Designing a helical binder for a bacterial nucleotidyl transferase domain protein

This site posed the problem of covering an extended, chemically mixed surface with a small protein. Along its helices, the target, a bacterial polymerase nucleotidyl transferase domain-containing protein, offered aromatic and aliphatic side chains interspersed with charged ones. Nearby, a loop presented threonines and backbone groups available for hydrogen bonding. The structures and binding effects described here were all computed, and none was measured.

Target sequence: MKYTTKNWIDTANYDIKTAVAETRQTIKSIIRKYICNLASLGISIQKVILFGSYANGTFTKDSDIDIAVISNEFEKMRLWDKAKYLGRAARGIPYPIEAIGVSPSEFEKSRQGTLIDEVKRNGIEIQI

Starting binder, 94 residues: MIDPFEIIKFAALNVVKKSGLNSKEVEKILESEDFREFLKDLVEDKKNGGNKGKKKFFKFSKKLGNEIFELLYEILIELIEQYQEELLSFFKDI

The binder's first helix lay against target Trp8, Ala12 and Ile16, its third met the loop around target Gly57, and its fifth ran from target Ile9 past Val20 to Arg24. Each mutant was built from the working design, the best binder up to that point, and compared with it. All mutations were in the binder.

Ser19Met + Phe91Lys + Asp93Asn was predicted to weaken binding severely, leaving no reliable pose. In the fifth helix, Phe91 had rested on target Ala55 and Ile124, and Asp93 had formed a salt bridge with target Arg24. Ser19, in the first helix, had only grazed target Met1. The loss could not be assigned to any one change.

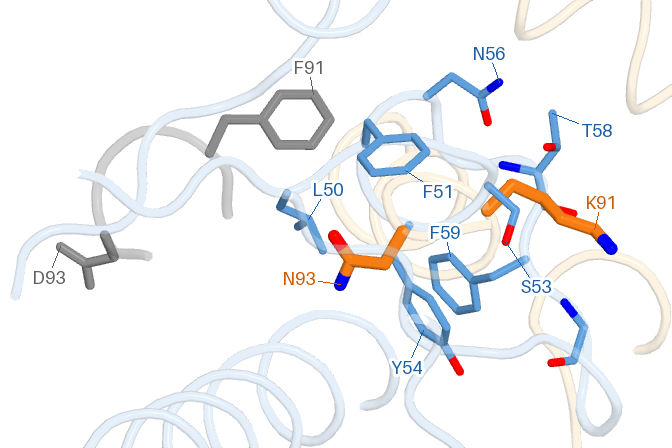
Phe91Lys and Asp93Asn laid onto the earlier pose near target Tyr54, Asn56 and Phe59, with old side chains gray, new ones orange and target residues blue. Each close-up shows one of several predicted models, with close polar atoms joined by dashes; a bond that most other predictions lack is treated as absent in the text.

Asn14Glu + Ile68Thr + Asp93Asn was expected to enhance affinity and became the working design. Glu14 lay against target Trp8 as the asparagine had, while position 68, in the fifth helix, stayed clear of the target. Neutral Asn93 gave up the salt bridge but still leaned on target Arg24 and kept its backbone hydrogen bond to target Lys28. Binder Phe91 and Ile94 gained contact with target Asn56 and Lys28, respectively, while binder Val43 and Glu44 loosened their hold on the loop. The salt bridge was evidently dispensable, though the contacts did not clearly explain the gain.

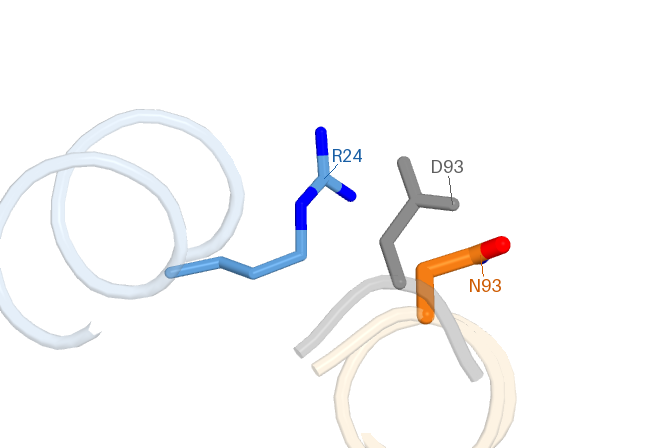
Asp93Asn beside target Arg24.

Pro4Val + Arg36Lys + Glu44Arg was far inferior by the score and could not be placed confidently. Pro4, at the start of the first helix, had lain on target Phe59. In the third helix, Arg36 had touched target Thr60, and Glu44 had brushed Thr58. Losing a rigid proline, shortening a basic side chain and reversing a charge may together have unsettled the fit to this loop.

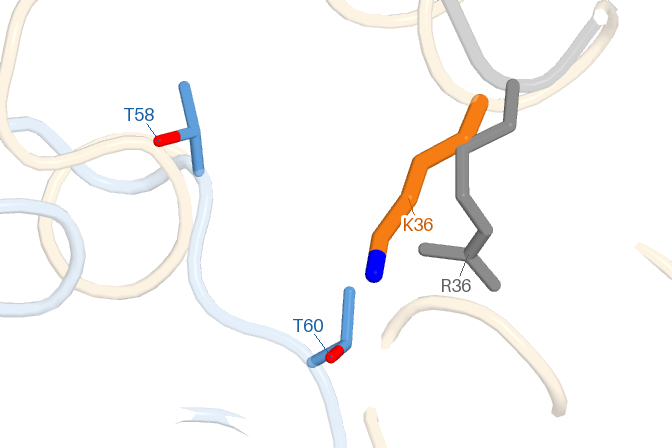
Arg36Lys laid onto the earlier pose, with target Thr58 and Thr60.

Val15Ile + Ser19Met was predicted to diminish binding sharply, with no dependable pose. Val15 had sat against target Thr5 and Trp8, and Ser19, a turn further along, had just reached Thr5. Both mutations added bulk, and Ser19Met had now appeared in two mutants that lost their pose.

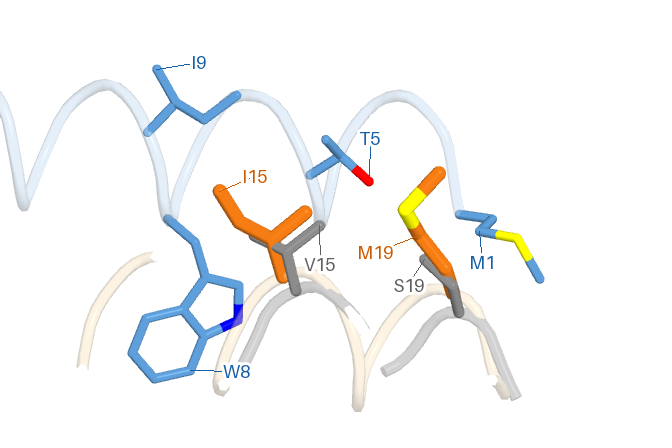
Val15Ile and Ser19Met laid onto the earlier pose, near target Thr5, Trp8 and Ile9.

With Ile7Leu + Lys18Arg + Leu79Phe, affinity was expected to fall steeply, and the binder's position became uncertain. Ile7 had fitted against target Ala12, Asp15 and Ile16, Leu79 had met that same Ile16 from the fifth helix, and Lys18 had touched target Thr4. The substitutions kept their chemical class, so altered shape around target Ile16 was a plausible, if unproven, cause.

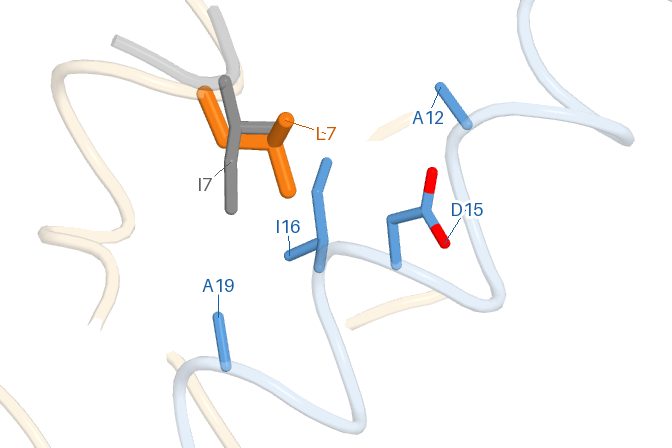
Ile7Leu with target Ala12, Asp15, Ile16 and Ala19.

Val15Ile + Phe91Lys was predicted to strengthen binding, and both mutations were carried forward. Ile15 kept the valine's contacts with target Thr5 and Trp8 and also reached Ile9, probably thanks to its extra carbon. Lys91 let go of target Ala55 and Asn56 but stayed on Ile124, where its aliphatic stem could stand in for the ring. Nearby, binder Phe90 picked up target Leu50, and binder Ile94 reached Ile126. Both mutations had earlier fared badly alongside Ser19Met, which pointed suspicion at the methionine.

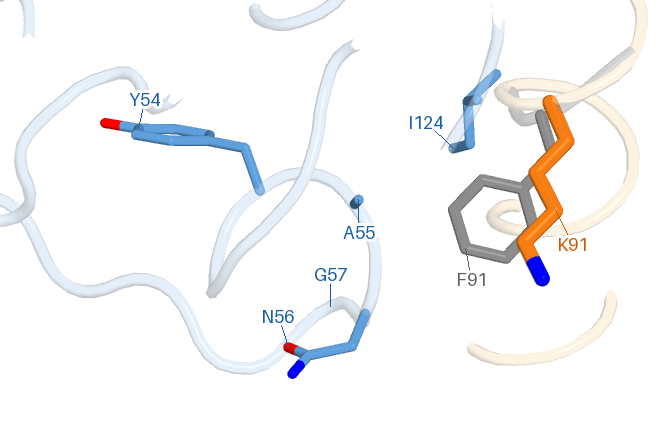
Phe91Lys with target Ala55, Asn56 and Ile124.

Ile2Lys + Ser19Met + Ile94Leu was expected to reduce affinity greatly, and no convincing pose emerged. Ile2, in the N-terminal loop, had touched target Ala19, while the C-terminal Ile94 had nestled among target Arg24, Ile27, Lys28 and Ile126. Ser19 had made no lasting contact. With the suspect methionine present, little could be inferred about either terminus.

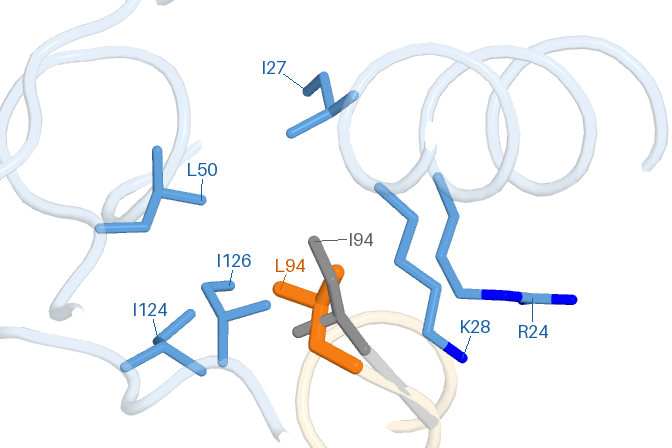
Ile94Leu among target Arg24, Ile27, Lys28 and Ile126.

Ser19Met + Glu78Lys was predicted to weaken binding drastically, again without a trustworthy pose. Glu78, in the fifth helix, had lain against target Ile9, and lysine reversed its charge. Since Ser19 had no stable partner on the target, any harm from methionine might have arisen within the binder's own fold.

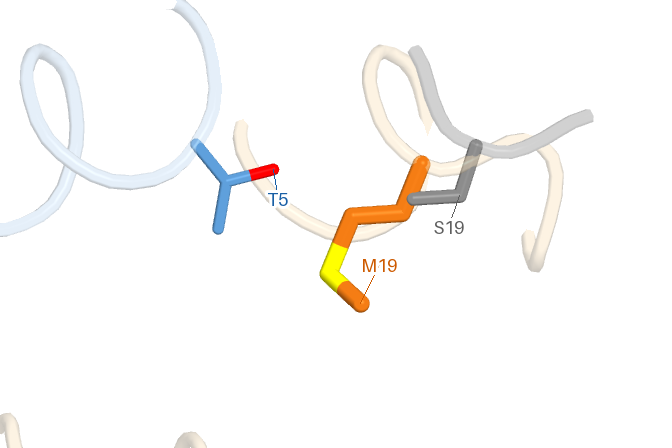
Ser19Met laid onto the earlier pose, near target Thr5.

Ile2Lys + Glu78Lys + Ser89Glu was superior by the score and became the working design. Lys2 kept the contact with target Ala19, Lys78 only skimmed target Ile9, and position 89, in the fifth helix, remained off the interface. No new contact explained the gain, although polar side chains generally suit exposed positions. Both lysines were thus tolerated in a binder that retained Ser19.

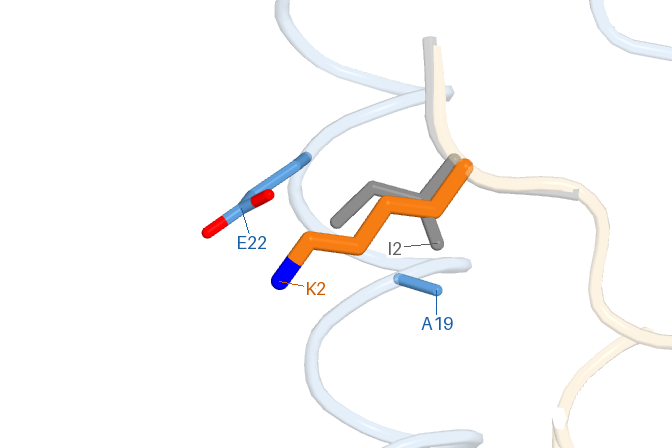
Ile2Lys beside target Ala19 and Glu22.

Phe38Ile + Lys47Met + Ile94Leu was predicted to diminish binding greatly, and the pose was no longer reliable. Phe38 and Lys47, in the third helix, had made no persistent contact with the target, whereas Ile94 had rested on target Arg24 and Ile27. Leucine's different branching may have fitted poorly there, but removing the ring at 38 could equally have disturbed the binder's fold.

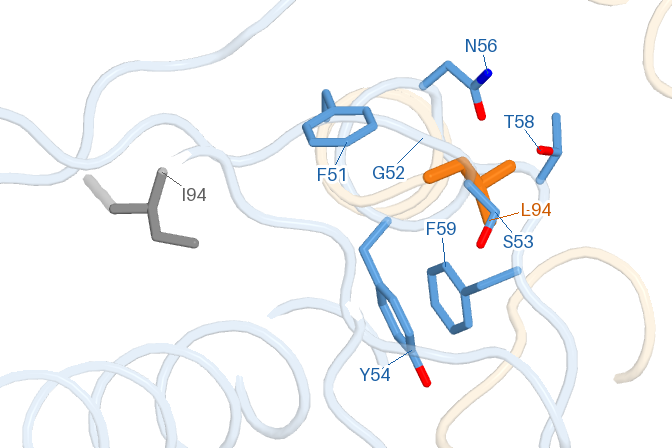
Ile94Leu laid onto the earlier pose, with target Phe51, Tyr54 and Phe59.

For Met1Phe + Glu14Ile + Glu86Gly, a large drop in affinity was predicted, with no well-defined pose. Binder Met1 had tucked among target Thr23, Thr26, Ile27, Tyr54 and Tyr95, a recess that might suit a flexible chain better than a rigid ring. Glu14 had covered target Trp8, and Glu86 had lain across target Lys17 and Val20. Glycine removed that side chain and may also have destabilized the fifth helix.

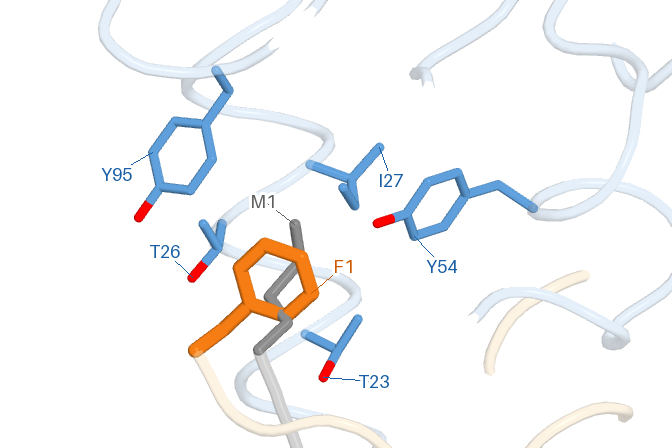
Met1Phe among target Thr23, Thr26, Ile27, Tyr54 and Tyr95.

Ser19Met + Leu88Glu was expected to reduce affinity, although the complex kept a pose. Met19 merely grazed target Thr5, and position 88, in the fifth helix, was off the interface before and after. Binder Ile15 lost its contact with target Ile9, suggesting that the methionine nudged the first helix while offering little in return.

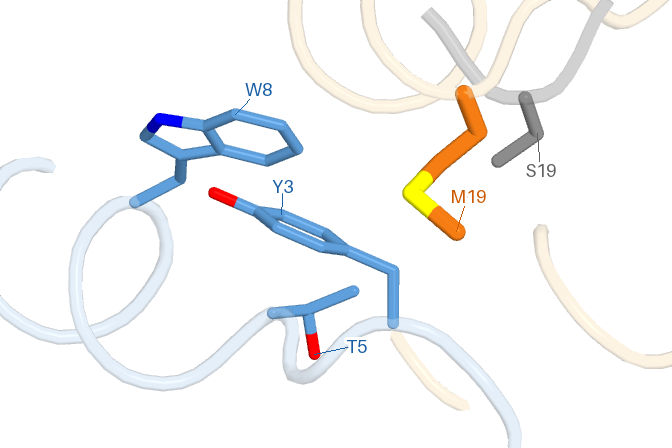
Ser19Met near target Tyr3, Thr5 and Trp8.

Glu86Asp + Phe90Trp was far inferior by the score. Asp86 kept the contacts with target Lys17 and Val20 and added a salt bridge to Lys17. Trp90 stayed on target Val20, Thr23 and Arg24, but traded Leu50 and Ile124 for Ile27 and Tyr54, hydrogen bonding to the Tyr54 backbone. The larger ring may have seated less well in this hydrophobic pocket, though the aspartate could not be cleared. The new polar bonds did not translate into better predicted binding.

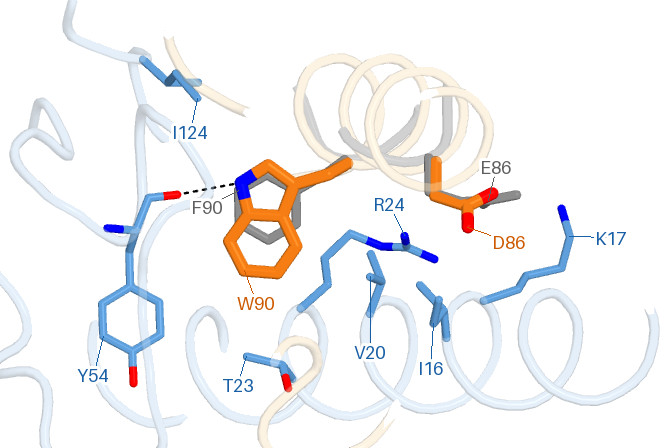
Phe90Trp and Glu86Asp with target Lys17, Val20, Arg24, Tyr54 and Ile124.

Glu44His + Ile94Lys was predicted to weaken binding markedly and gave no credible pose. Glu44 had touched target Thr58. Lysine at 94 replaced the hydrophobic contact on target Arg24 and Ile27 with a positive charge near Arg24 and Lys28, so repulsion was one possible cause.

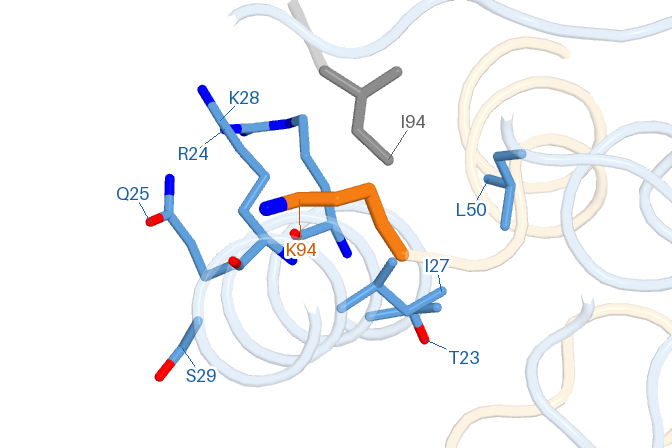
Ile94Lys laid onto the earlier pose, near target Arg24, Ile27 and Lys28.

Lys2Met + Ile15Tyr + Val43His was predicted to diminish binding. Met2 only brushed target Ala19, Thr23 and Phe59, where lysine had sat against Ala19. Tyr15 held target Trp8 but lost Thr5 and Ile9. Val43 had been marginal to the target loop, whereas His43 hydrogen bonded to the backbone of its Asn56, as did binder Lys47. Binder Ala11 and Ile75 also reached target Trp8. These gains apparently failed to offset the poorer fit at positions 2 and 15.

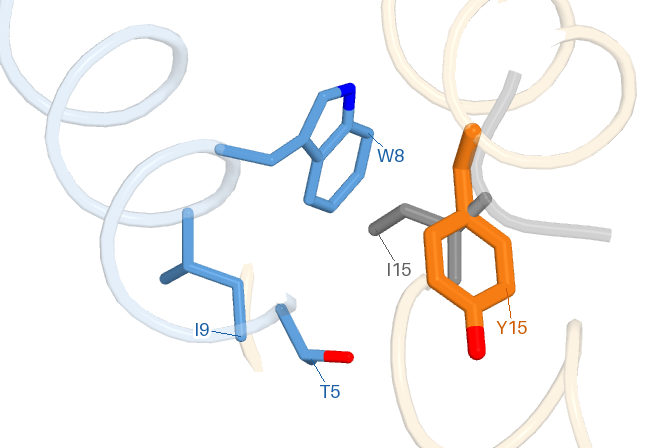
Ile15Tyr with target Thr5, Trp8 and Ile9.

Ile15Leu + Tyr83Gln was expected to reduce affinity substantially. Leu15, like the tyrosine before it, kept only target Trp8, suggesting that a beta-branched side chain suited this spot. Tyr83, in the fifth helix, had covered target Ile16, Val20 and Gly57 and hydrogen bonded to the Gly57 backbone; glutamine lost that bond and scarcely reached Ile16 and Gly57. Binder Arg36 and Lys40 also released the loop, and binder Phe90 left target Ile124, while binder Lys47 and Ile75 found contacts with target Asn56 and Ile9. Losing a ring that bridged helix and loop probably contributed.

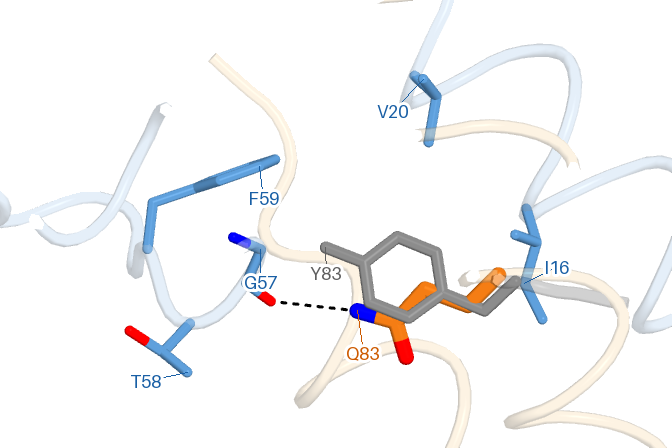
Tyr83Gln with target Ile16, Val20 and Gly57.

Lys2Trp + Leu87Gln + Ile94Arg was far inferior by the score, with no secure pose. Tryptophan added bulk where Lys2 had met target Ala19, and glutamine made polar the fifth-helix side chain that had lain on target Gly57. Arginine displaced the isoleucine from target Arg24 and Ile27. Every mutant altered at position 94 had lost its pose, though none carried that change alone.

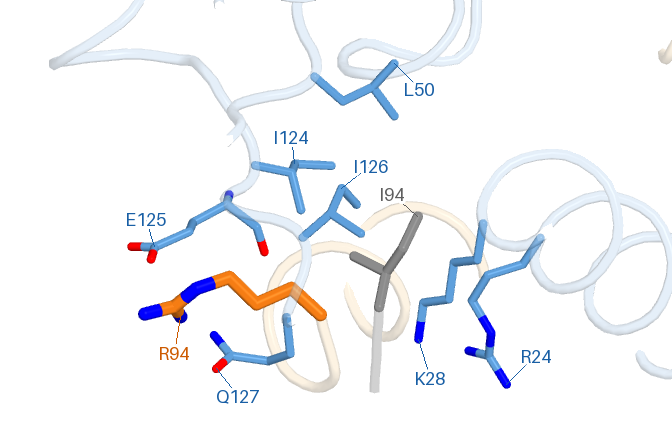
Ile94Arg near target Arg24, Lys28 and Ile126.

The best design overall was the one reached with Ile2Lys + Glu78Lys + Ser89Glu, which also carried Asn14Glu + Val15Ile + Ile68Thr + Phe91Lys + Asp93Asn. It was predicted to bind far more strongly than the starting binder, with a confidently modelled interface.

Final binder: MKDPFEIIKFAALEIVKKSGLNSKEVEKILESEDFREFLKDLVEDKKNGGNKGKKKFFKFSKKLGNETFELLYEILIKLIEQYQEELLEFKKNI

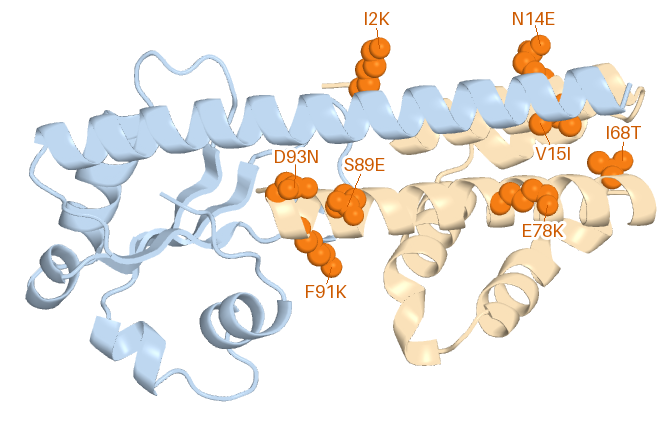
The whole final complex, with the target pale blue, the binder pale orange and side chains differing from the start as orange spheres.

Although mutations were never tested singly, the predictions favored a consistent set of shape-matched binder side chains. These were isoleucine at 15 against target Thr5, Trp8 and Ile9; Ile7 and Leu79 around target Ala12 and Ile16; tyrosine at 83, with Leu87, joining the target's helix to its Gly57 loop; and phenylalanine at 90 between target Val20, Leu50 and Ile124. At the termini, they favored keeping Met1 in its recess and Ile94 against target Arg24 and Ile27. Binder Pro4, Arg36 and Glu44 were best left along the loop, and Glu86 across target Lys17 and Val20.

Around this core, the predictions accepted polar residues: lysine at binder positions 2, 78 and 91, glutamate at 14 and 89, and asparagine at 93. They disfavored mutants with methionine at 19, leucine or tyrosine at 15, glutamine at 83, a larger ring at 90, or leucine or a positive charge at 94. Added hydrogen bonds and salt bridges did not rescue predicted binding when the hydrophobic fit was disturbed.